The target is a phage tail assembly protein from Paracoccaceae, or possibly one domain of it. The binding site is a largely hydrophobic surface formed by helices and their neighbouring loops.

Target sequence: MAQVLLSRPILRGKTEIAALTLREPGAGEMRGLKLFDILQMDVSALIRLIPRISDPGLSEAEVAGLGPADIAKLGVAVVGFFDGAALTGPDTPTT

The starting design is a 92-residue minibinder: SKYILKKYLSILESIEKNISFDGPDEEFIKSKIFALIKFMKKVIKKVDNNGGDGDDDDELEELIELAIMVAKSLIDELKEYNPDVEIIAANN

Its second helix lies along target Met41, Ala72, Val76 and Val79, and its third covers target Leu35, Phe36 and Leu39. All structures and binding changes here are computed, and none has been measured in the laboratory. Every swap is in the binder, and each mutant is built on and compared with the running best, initially the starting design.

## Mutant 1

The swaps are Glu27 to Tyr, Phe28 to Val, Lys32 to Leu and Leu66 to Phe. On the target, Glu27 grazes Ala69, Phe28 contacts Met41, Val43, Ile71 and Ala72, Lys32 meets Met41, and Leu66 sits against Leu35, Phe36 and Leu39. The result is a large predicted loss, with no reliable placement of the binder. A rigid ring at 66 may fit poorly where leucine nestles.

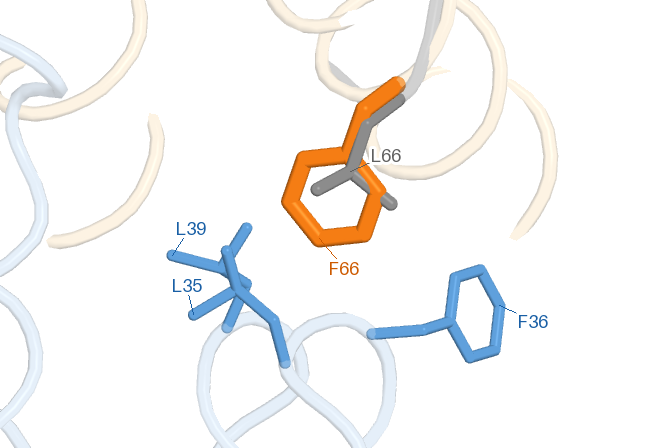
Leu66 to Phe, overlaid on the earlier pose by target Leu35, Phe36 and Leu39, with the old side chain gray, the new one orange and target residues blue. Only one of the repeated predictions is pictured each time, with dashes for its possible hydrogen bonds; only those that persist from model to model count as bonds in the text.

## Mutant 2

This mutant combines Glu27 to His, Lys46 to Arg, Leu63 to Pro and Ser73 to Phe. Lys46 and Leu63 touch target Gly84, Ser73 touches Phe36, and Glu27 skims Ala69. It comes out far behind in the prediction and lacks a dependable pose. Proline, missing a backbone hydrogen-bond donor, may disturb the third helix.

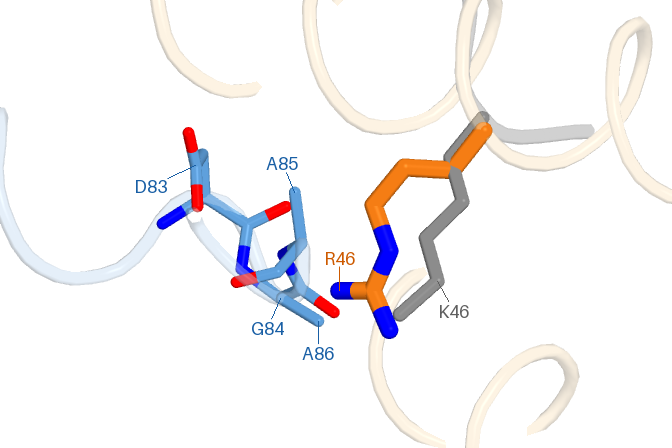
Lys46 to Arg, overlaid on the earlier pose near target Asp83 and Gly84.

## Mutant 3

Phe39 to Trp accompanies Lys46 to Val, Leu63 to Ala and Leu66 to Ala. Phe39 rests on target Leu39 and Phe82, residues 46 and 63 on Gly84, and Leu66 on the Leu35–Phe36–Leu39 patch. The set is expected to hurt badly, and the docking becomes uncertain. Tryptophan could crowd one spot while Ala66 leaves another hollow.

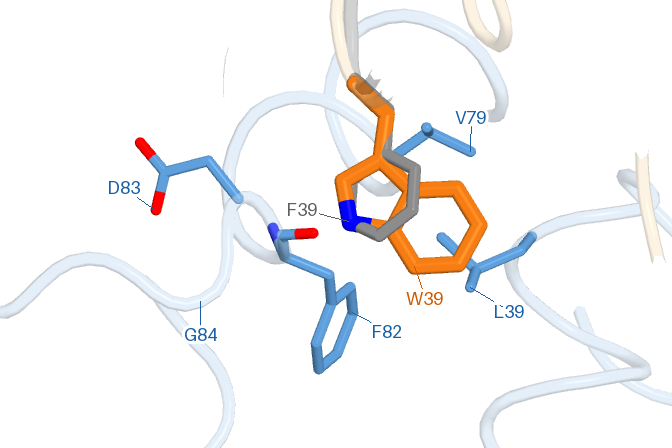
Phe39 to Trp, overlaid on the earlier pose near target Leu39 and Phe82.

## Mutant 4

The swaps are Glu27 to Val, Phe28 to Leu, Val43 to Ala and Met69 to Trp. Glu27 and Phe28 face the target around Ala69 and Ala72, Met69 touches Phe36, and binder Val43 has no steady partner. Binding is predicted to be much weaker. Without a trustworthy complex the cause is unclear, though the bulk of Trp69 is a candidate.

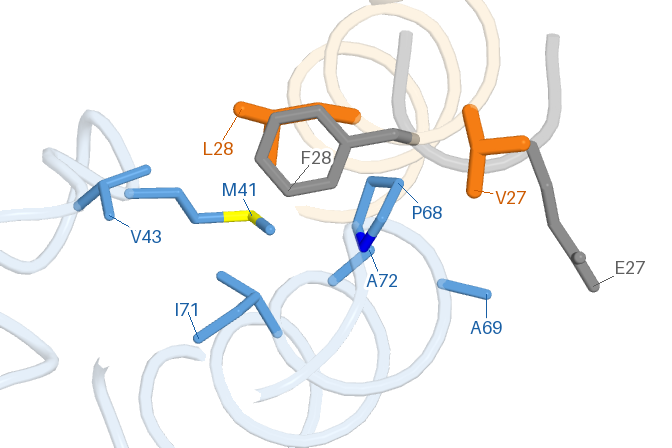
Phe28 to Leu and Glu27 to Val near target Met41, Ala69 and Ala72.

## Mutant 5

Here the changes are Phe28 to Tyr, Lys32 to Arg, Ala35 to Leu and Lys45 to Glu. Phe28 and Lys32 share target Met41, Ala35 meets Val76 and Val79, and Lys45 makes no lasting contact. A large predicted loss follows, with no well-defined binding mode. Leucine may prop apart surfaces that alanine lets approach closely.

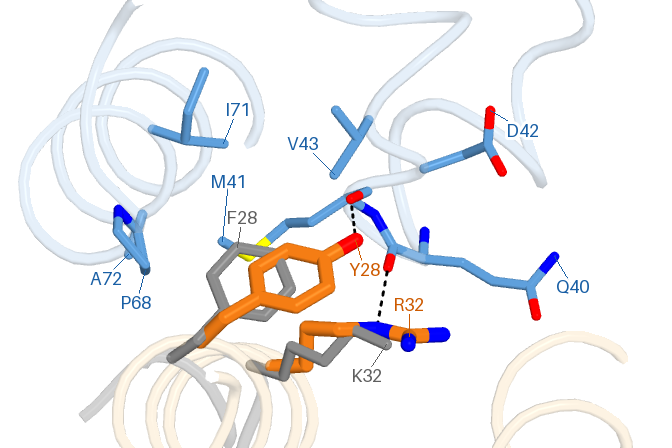
Phe28 to Tyr and Lys32 to Arg near target Met41, Val43 and Ile71.

## Mutant 6

This mutant carries Ser31 to Asn, Lys32 to Arg, Phe39 to Tyr and Leu66 to Phe. Ser31 brushes target Met41, Ala72 and Val76, Lys32 touches Met41, and Phe39 and Leu66 flank target Leu39. It falls far behind in the prediction, its position unresolved. Asn31 and Tyr39 may bring polar groups into nonpolar surroundings without hydrogen-bond partners.

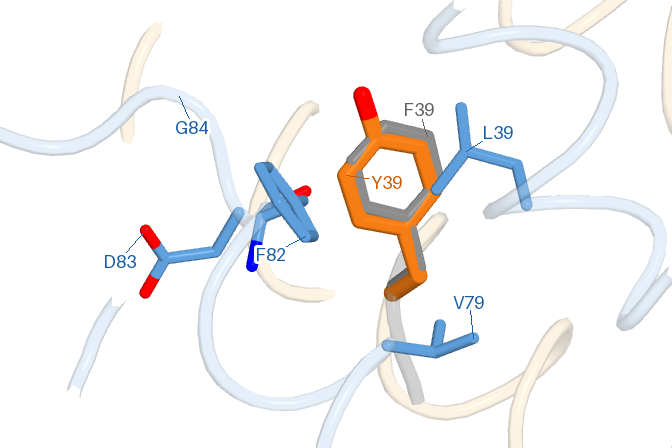
Phe39 to Tyr, overlaid on the earlier pose near target Leu39, Val79 and Phe82.

## Mutant 7

The swaps are Lys7 to Arg, Glu27 to Val, Ser31 to Ala and Phe34 to Val. Lys7 is off the interface, Glu27 and Ser31 lightly touch the target near Ala69 and Ala72, and Phe34 leans on Val76. Predicted binding is essentially unchanged, so the starting design stays. Val27 and Ala31 now settle on target Ala69 and Ala72, respectively, while Val34 loses Val76. These effects may cancel.

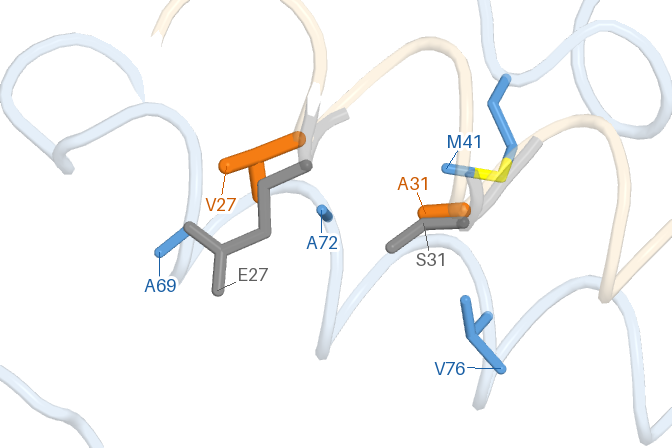
Ser31 to Ala and Glu27 to Val near target Ala69, Ala72 and Val76.

## Mutant 8

Phe28 to Leu joins Glu59 to Pro, Leu63 to Ala and Met69 to Arg. Phe28 spans target Met41, Val43, Ile71 and Ala72, Leu63 touches Gly84, Met69 touches Phe36, and the loop residue Glu59 has no steady partner. The mutant comes out ahead in the prediction and becomes the running best, with all four swaps carried forward.

Leu28 retains only target Ala72, Pro59 grazes Thr88, Ala63 meets Leu87, and Arg69 stays on Phe36. Arginine can interact favorably with an aromatic ring and proline may stiffen the loop, but neither is tested alone. Leu28 and Ala63 each appeared in an earlier losing mutant, showing how little a group's outcome says about one member.

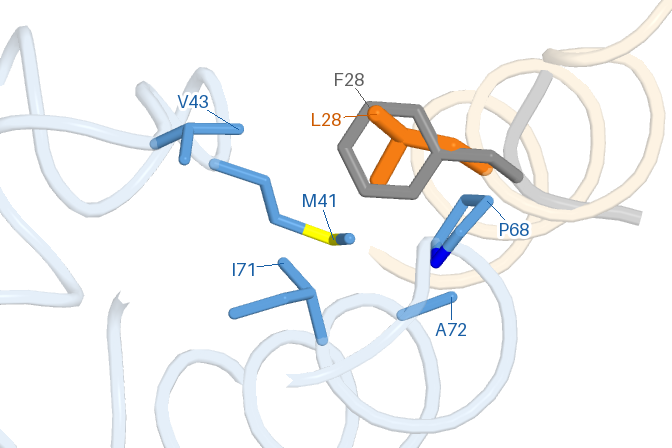
Phe28 to Leu near target Met41, Val43, Ile71 and Ala72.

## Mutant 9

The swaps are Ser10 to Asp, Leu28 to Phe, Ser31 to Ala and Asn91 to Leu. Residues 28 and 31 touch target Ala72, and the others lie outside the interface. The prediction shows no real change, and the swaps are dropped. Phe28 regains target Met41, Val43 and Ile71, while Ala31 keeps Ala72. The ring's wider reach apparently adds little.

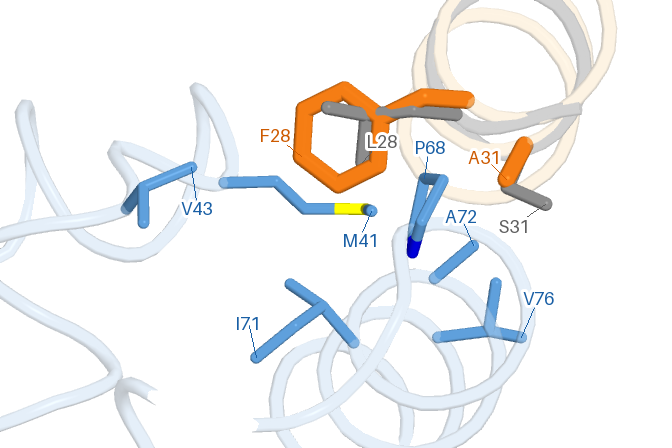
Leu28 to Phe and Ser31 to Ala near target Met41, Ile71 and Ala72.

## Mutant 10

This mutant has Glu27 to Asn, Leu28 to Lys, Ala35 to Glu and Glu62 to Asp. On the target, Glu27 contacts Ala69, Leu28 Ala72, and Ala35 both Val76 and Val79, while Glu62 has no stable contact. It is predicted to bind far more weakly, and no convincing pose emerges. Burying charges at 28 and 35 against nonpolar side chains is probably costly.

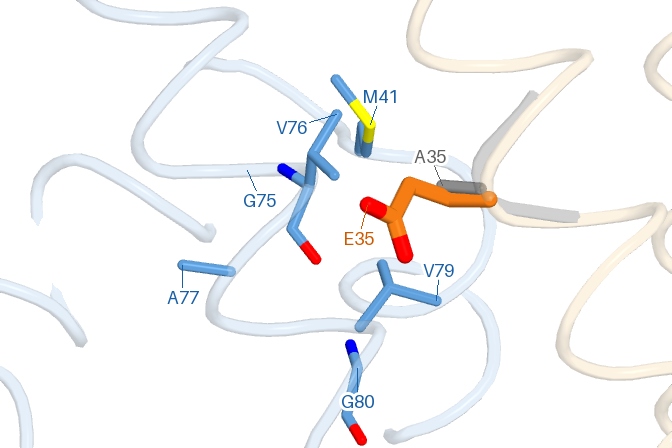
Ala35 to Glu, overlaid on the earlier pose near target Val76 and Val79.

## Mutant 11

The swaps are Ala35 to Val, Phe39 to Gln, Glu62 to Leu and Val70 to Leu. Ala35 faces target Val76 and Val79, Phe39 covers Leu39, Phe82 and Asp83, Val70 meets Phe36, Leu39 and Gln40, and Glu62 is unengaged. Together they give a predicted loss.

Val35 and Leu70 keep their partners, but Gln39 trades target Leu39 and Phe82 for Val79 and Leu87. Binder Lys42 gains a salt bridge to Asp83 while losing its hydrogen bond to the Gly80 backbone, and binder Ser31 and Phe34 disengage. Weaker hydrophobic packing likely outweighs the new charge pair.

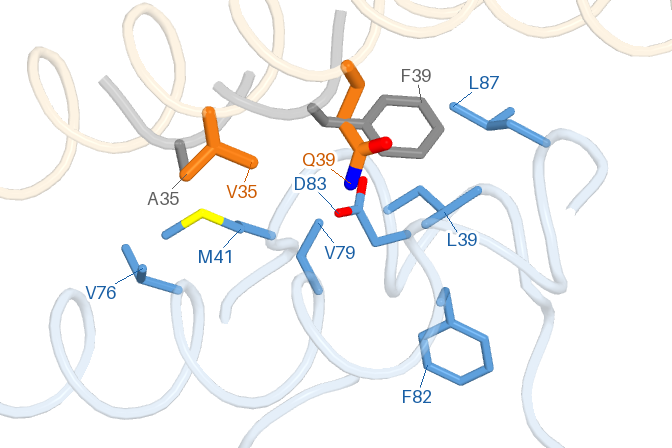
Phe39 to Gln and Ala35 to Val near target Leu39, Val79 and Phe82.

## Mutant 12

This mutant combines Tyr3 to Phe, Gly23 to Lys, Ser31 to Ala and Ile64 to Val. Only Ser31 steadily touches the target, at Ala72. The outcome is a predicted gain, and all four swaps enter the running best.

Ala31 contacts target Met41 as well as Ala72, and binder Glu27 gains a hydrogen bond to the Ala69 backbone. A methyl group plausibly suits this nonpolar spot. However, Ala31 also appeared in two neutral mutants, so the other swaps, which remain off the interface, may contribute through the binder's fold.

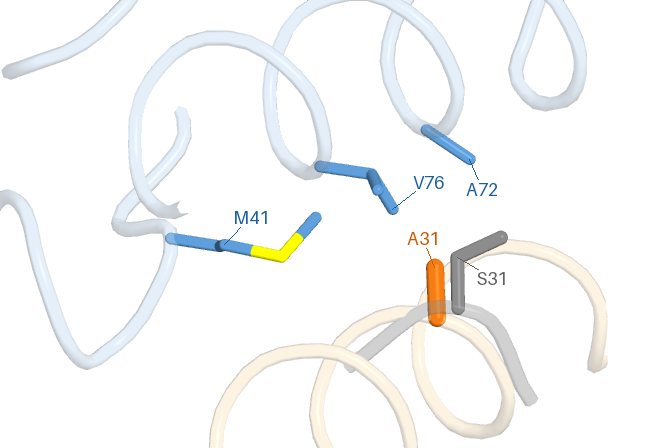
Ser31 to Ala near target Met41, Ala72 and Val76.

## Mutant 13

The swaps are Glu27 to Ser, Glu62 to Arg, Ala63 to Gln and Arg69 to Glu. Glu27 hydrogen-bonds to target Ala69, Glu62 grazes Thr92, Ala63 touches Gly84, and Arg69 lies on Phe36. The combination is expected to hurt.

Ser27 touches target Pro68 and Ala69 without that bond, and Glu69 hardly reaches Phe36, perhaps because a carboxylate suits an aromatic face poorly. Binder Lys42 loses its bond to Gly80, and Lys46 its salt bridge to Asp83. A new hydrogen bond from Gln63 to the target's Leu87 backbone seems not to compensate.

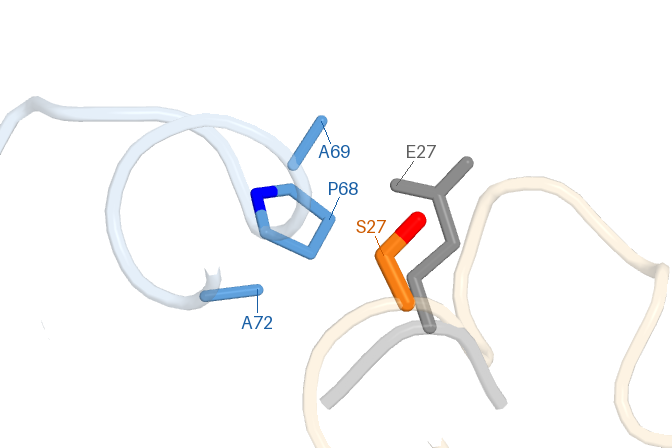
Glu27 to Ser near target Pro68, Ala69 and Ala72.

## Mutant 14

Val43 to Ala comes with Lys46 to Arg, Glu62 to Arg and Leu66 to Ile. Binder Val43 skims target Asp83 and Gly84, Lys46 pairs with Asp83, Glu62 brushes Thr92, and Leu66 contacts Leu35, Phe36 and Leu39. This mutant comes out behind in the prediction.

Ile66 misses target Leu39, suggesting that shape matters as well as hydrophobicity. Arg46 replaces the salt bridge with a hydrogen bond to the Asp83 backbone, Ala43 and Arg62 make no steady contact, and binder Lys42 lets go of Gly80.

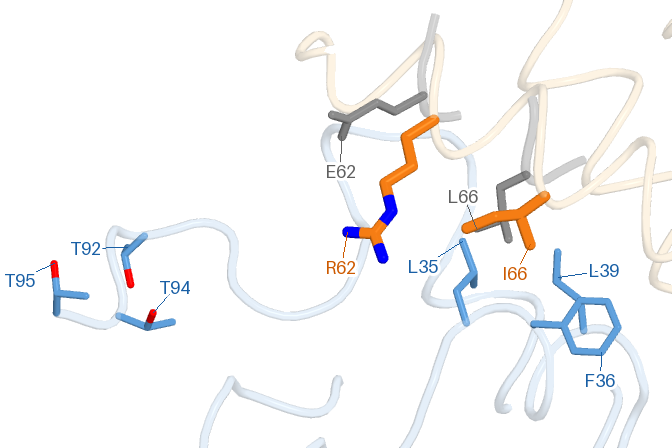
Leu66 to Ile and Glu62 to Arg near target Leu35, Phe36, Leu39 and Thr92.

## Mutant 15

The swaps are Glu27 to Ser, Phe34 to Arg, Ala35 to Tyr and Lys46 to Gly. Glu27 bonds to target Ala69, Phe34 and Ala35 share Val76, and Lys46 pairs with Asp83. The predicted loss is large.

The binder shifts, probably to accommodate Tyr35, which touches target Met41 and hydrogen-bonds to the Val79 backbone. Residues 34 and 35 both leave Val76, and binder Phe39 leaves Phe82. The Ala69 and Gly80 hydrogen bonds disappear, although binder Lys42 takes over the Asp83 salt bridge.

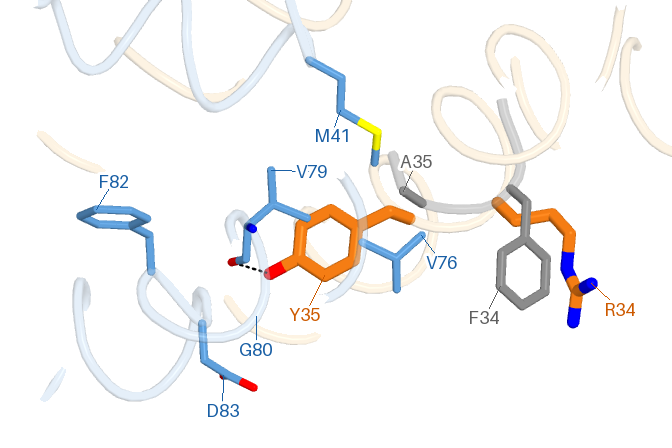
Ala35 to Tyr and Phe34 to Arg near target Met41, Val76 and Val79.

## Mutant 16

This mutant carries Lys32 to Val, Val43 to Thr, Glu62 to Arg and Arg69 to Ser. Lys32 lies on target Met41 and Arg69 on Phe36, while Val43 grazes Asp83 and Gly84, and Glu62 grazes Thr92. Much weaker binding is predicted, with no credible docking. Short side chains at 32 and 69 may fail to cover their hydrophobic partners.

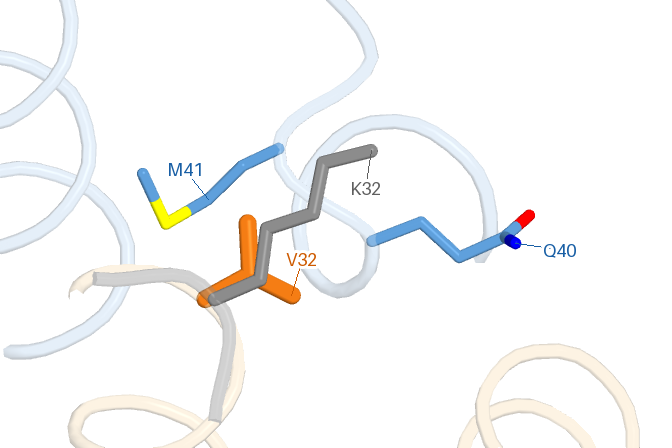
Lys32 to Val, overlaid on the earlier pose near target Gln40 and Met41.

## Mutant 17

The swaps are Glu27 to His, Ala31 to Asn, Phe39 to Met and Lys46 to Arg. On the target, Glu27 bonds to Ala69, Ala31 meets Met41 and Ala72, Phe39 covers Leu39, Phe82 and Asp83, and Lys46 pairs with Asp83. They are expected to hurt substantially.

Met39 touches only target Val79, Asn31 exchanges Met41 for Val76, and His27 lacks the hydrogen bond. Arg46 preserves the salt bridge, so lost packing at 39 seems the likelier cause.

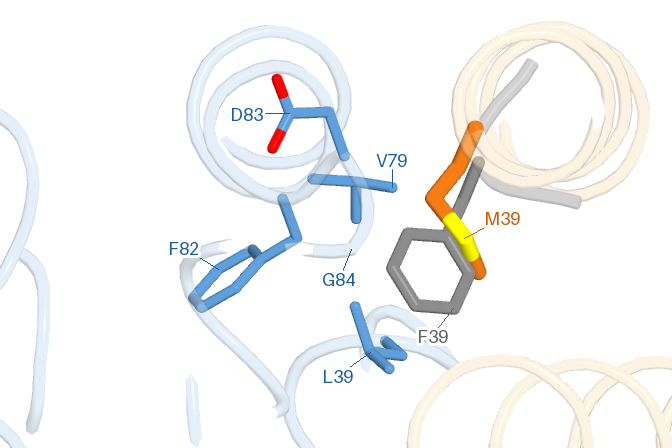
Phe39 to Met near target Leu39, Val79 and Phe82.

## The final design

Mutant 12 is the overall best, with a confidently modelled interface and tighter predicted binding than the start: SKFILKKYLSILESIEKNISFDKPDEELIKAKIFALIKFMKKVIKKVDNNGGDGDDDDPLEEAVELAIRVAKSLIDELKEYNPDVEIIAANN

It retains Leu28, Pro59, Ala63 and Arg69 from mutant 8 and adds Phe3, Lys23, Ala31 and Val64.

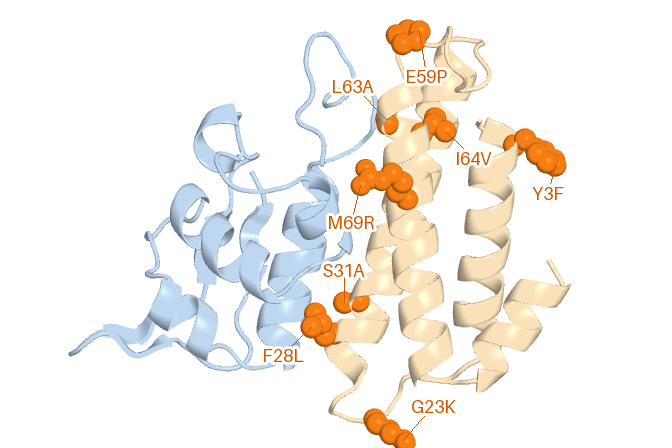
The final complex, with the target pale blue, the binder pale orange and side chains that differ from the start as orange spheres.

Because swaps always came in groups, preferences at single positions remain inferences. The predictions favor a hydrophobic center, with binder Phe39 against target Leu39 and Phe82, Leu66 against Leu35, Phe36 and Leu39, and Val70 alongside. They favor small side chains, best represented by alanine, at binder 31 and 35, facing target Ala72, Val76 and Val79. Binder 28 accepts leucine or phenylalanine.

At the rim, they favor long side chains, with binder Lys32 over target Met41 and Arg69 over Phe36. Polar anchors complete the modelled interface: binder Glu27 and Lys42 bond to the target backbone at Ala69 and Gly80, Ser73 bonds to Gln40, and Lys46 pairs with Asp83.

The predictions argue against bulk or charge at binder 35, asparagine at 31, and replacing Phe39 or Leu66, even with similar hydrophobic residues. Every mutant containing one of these changes comes out behind.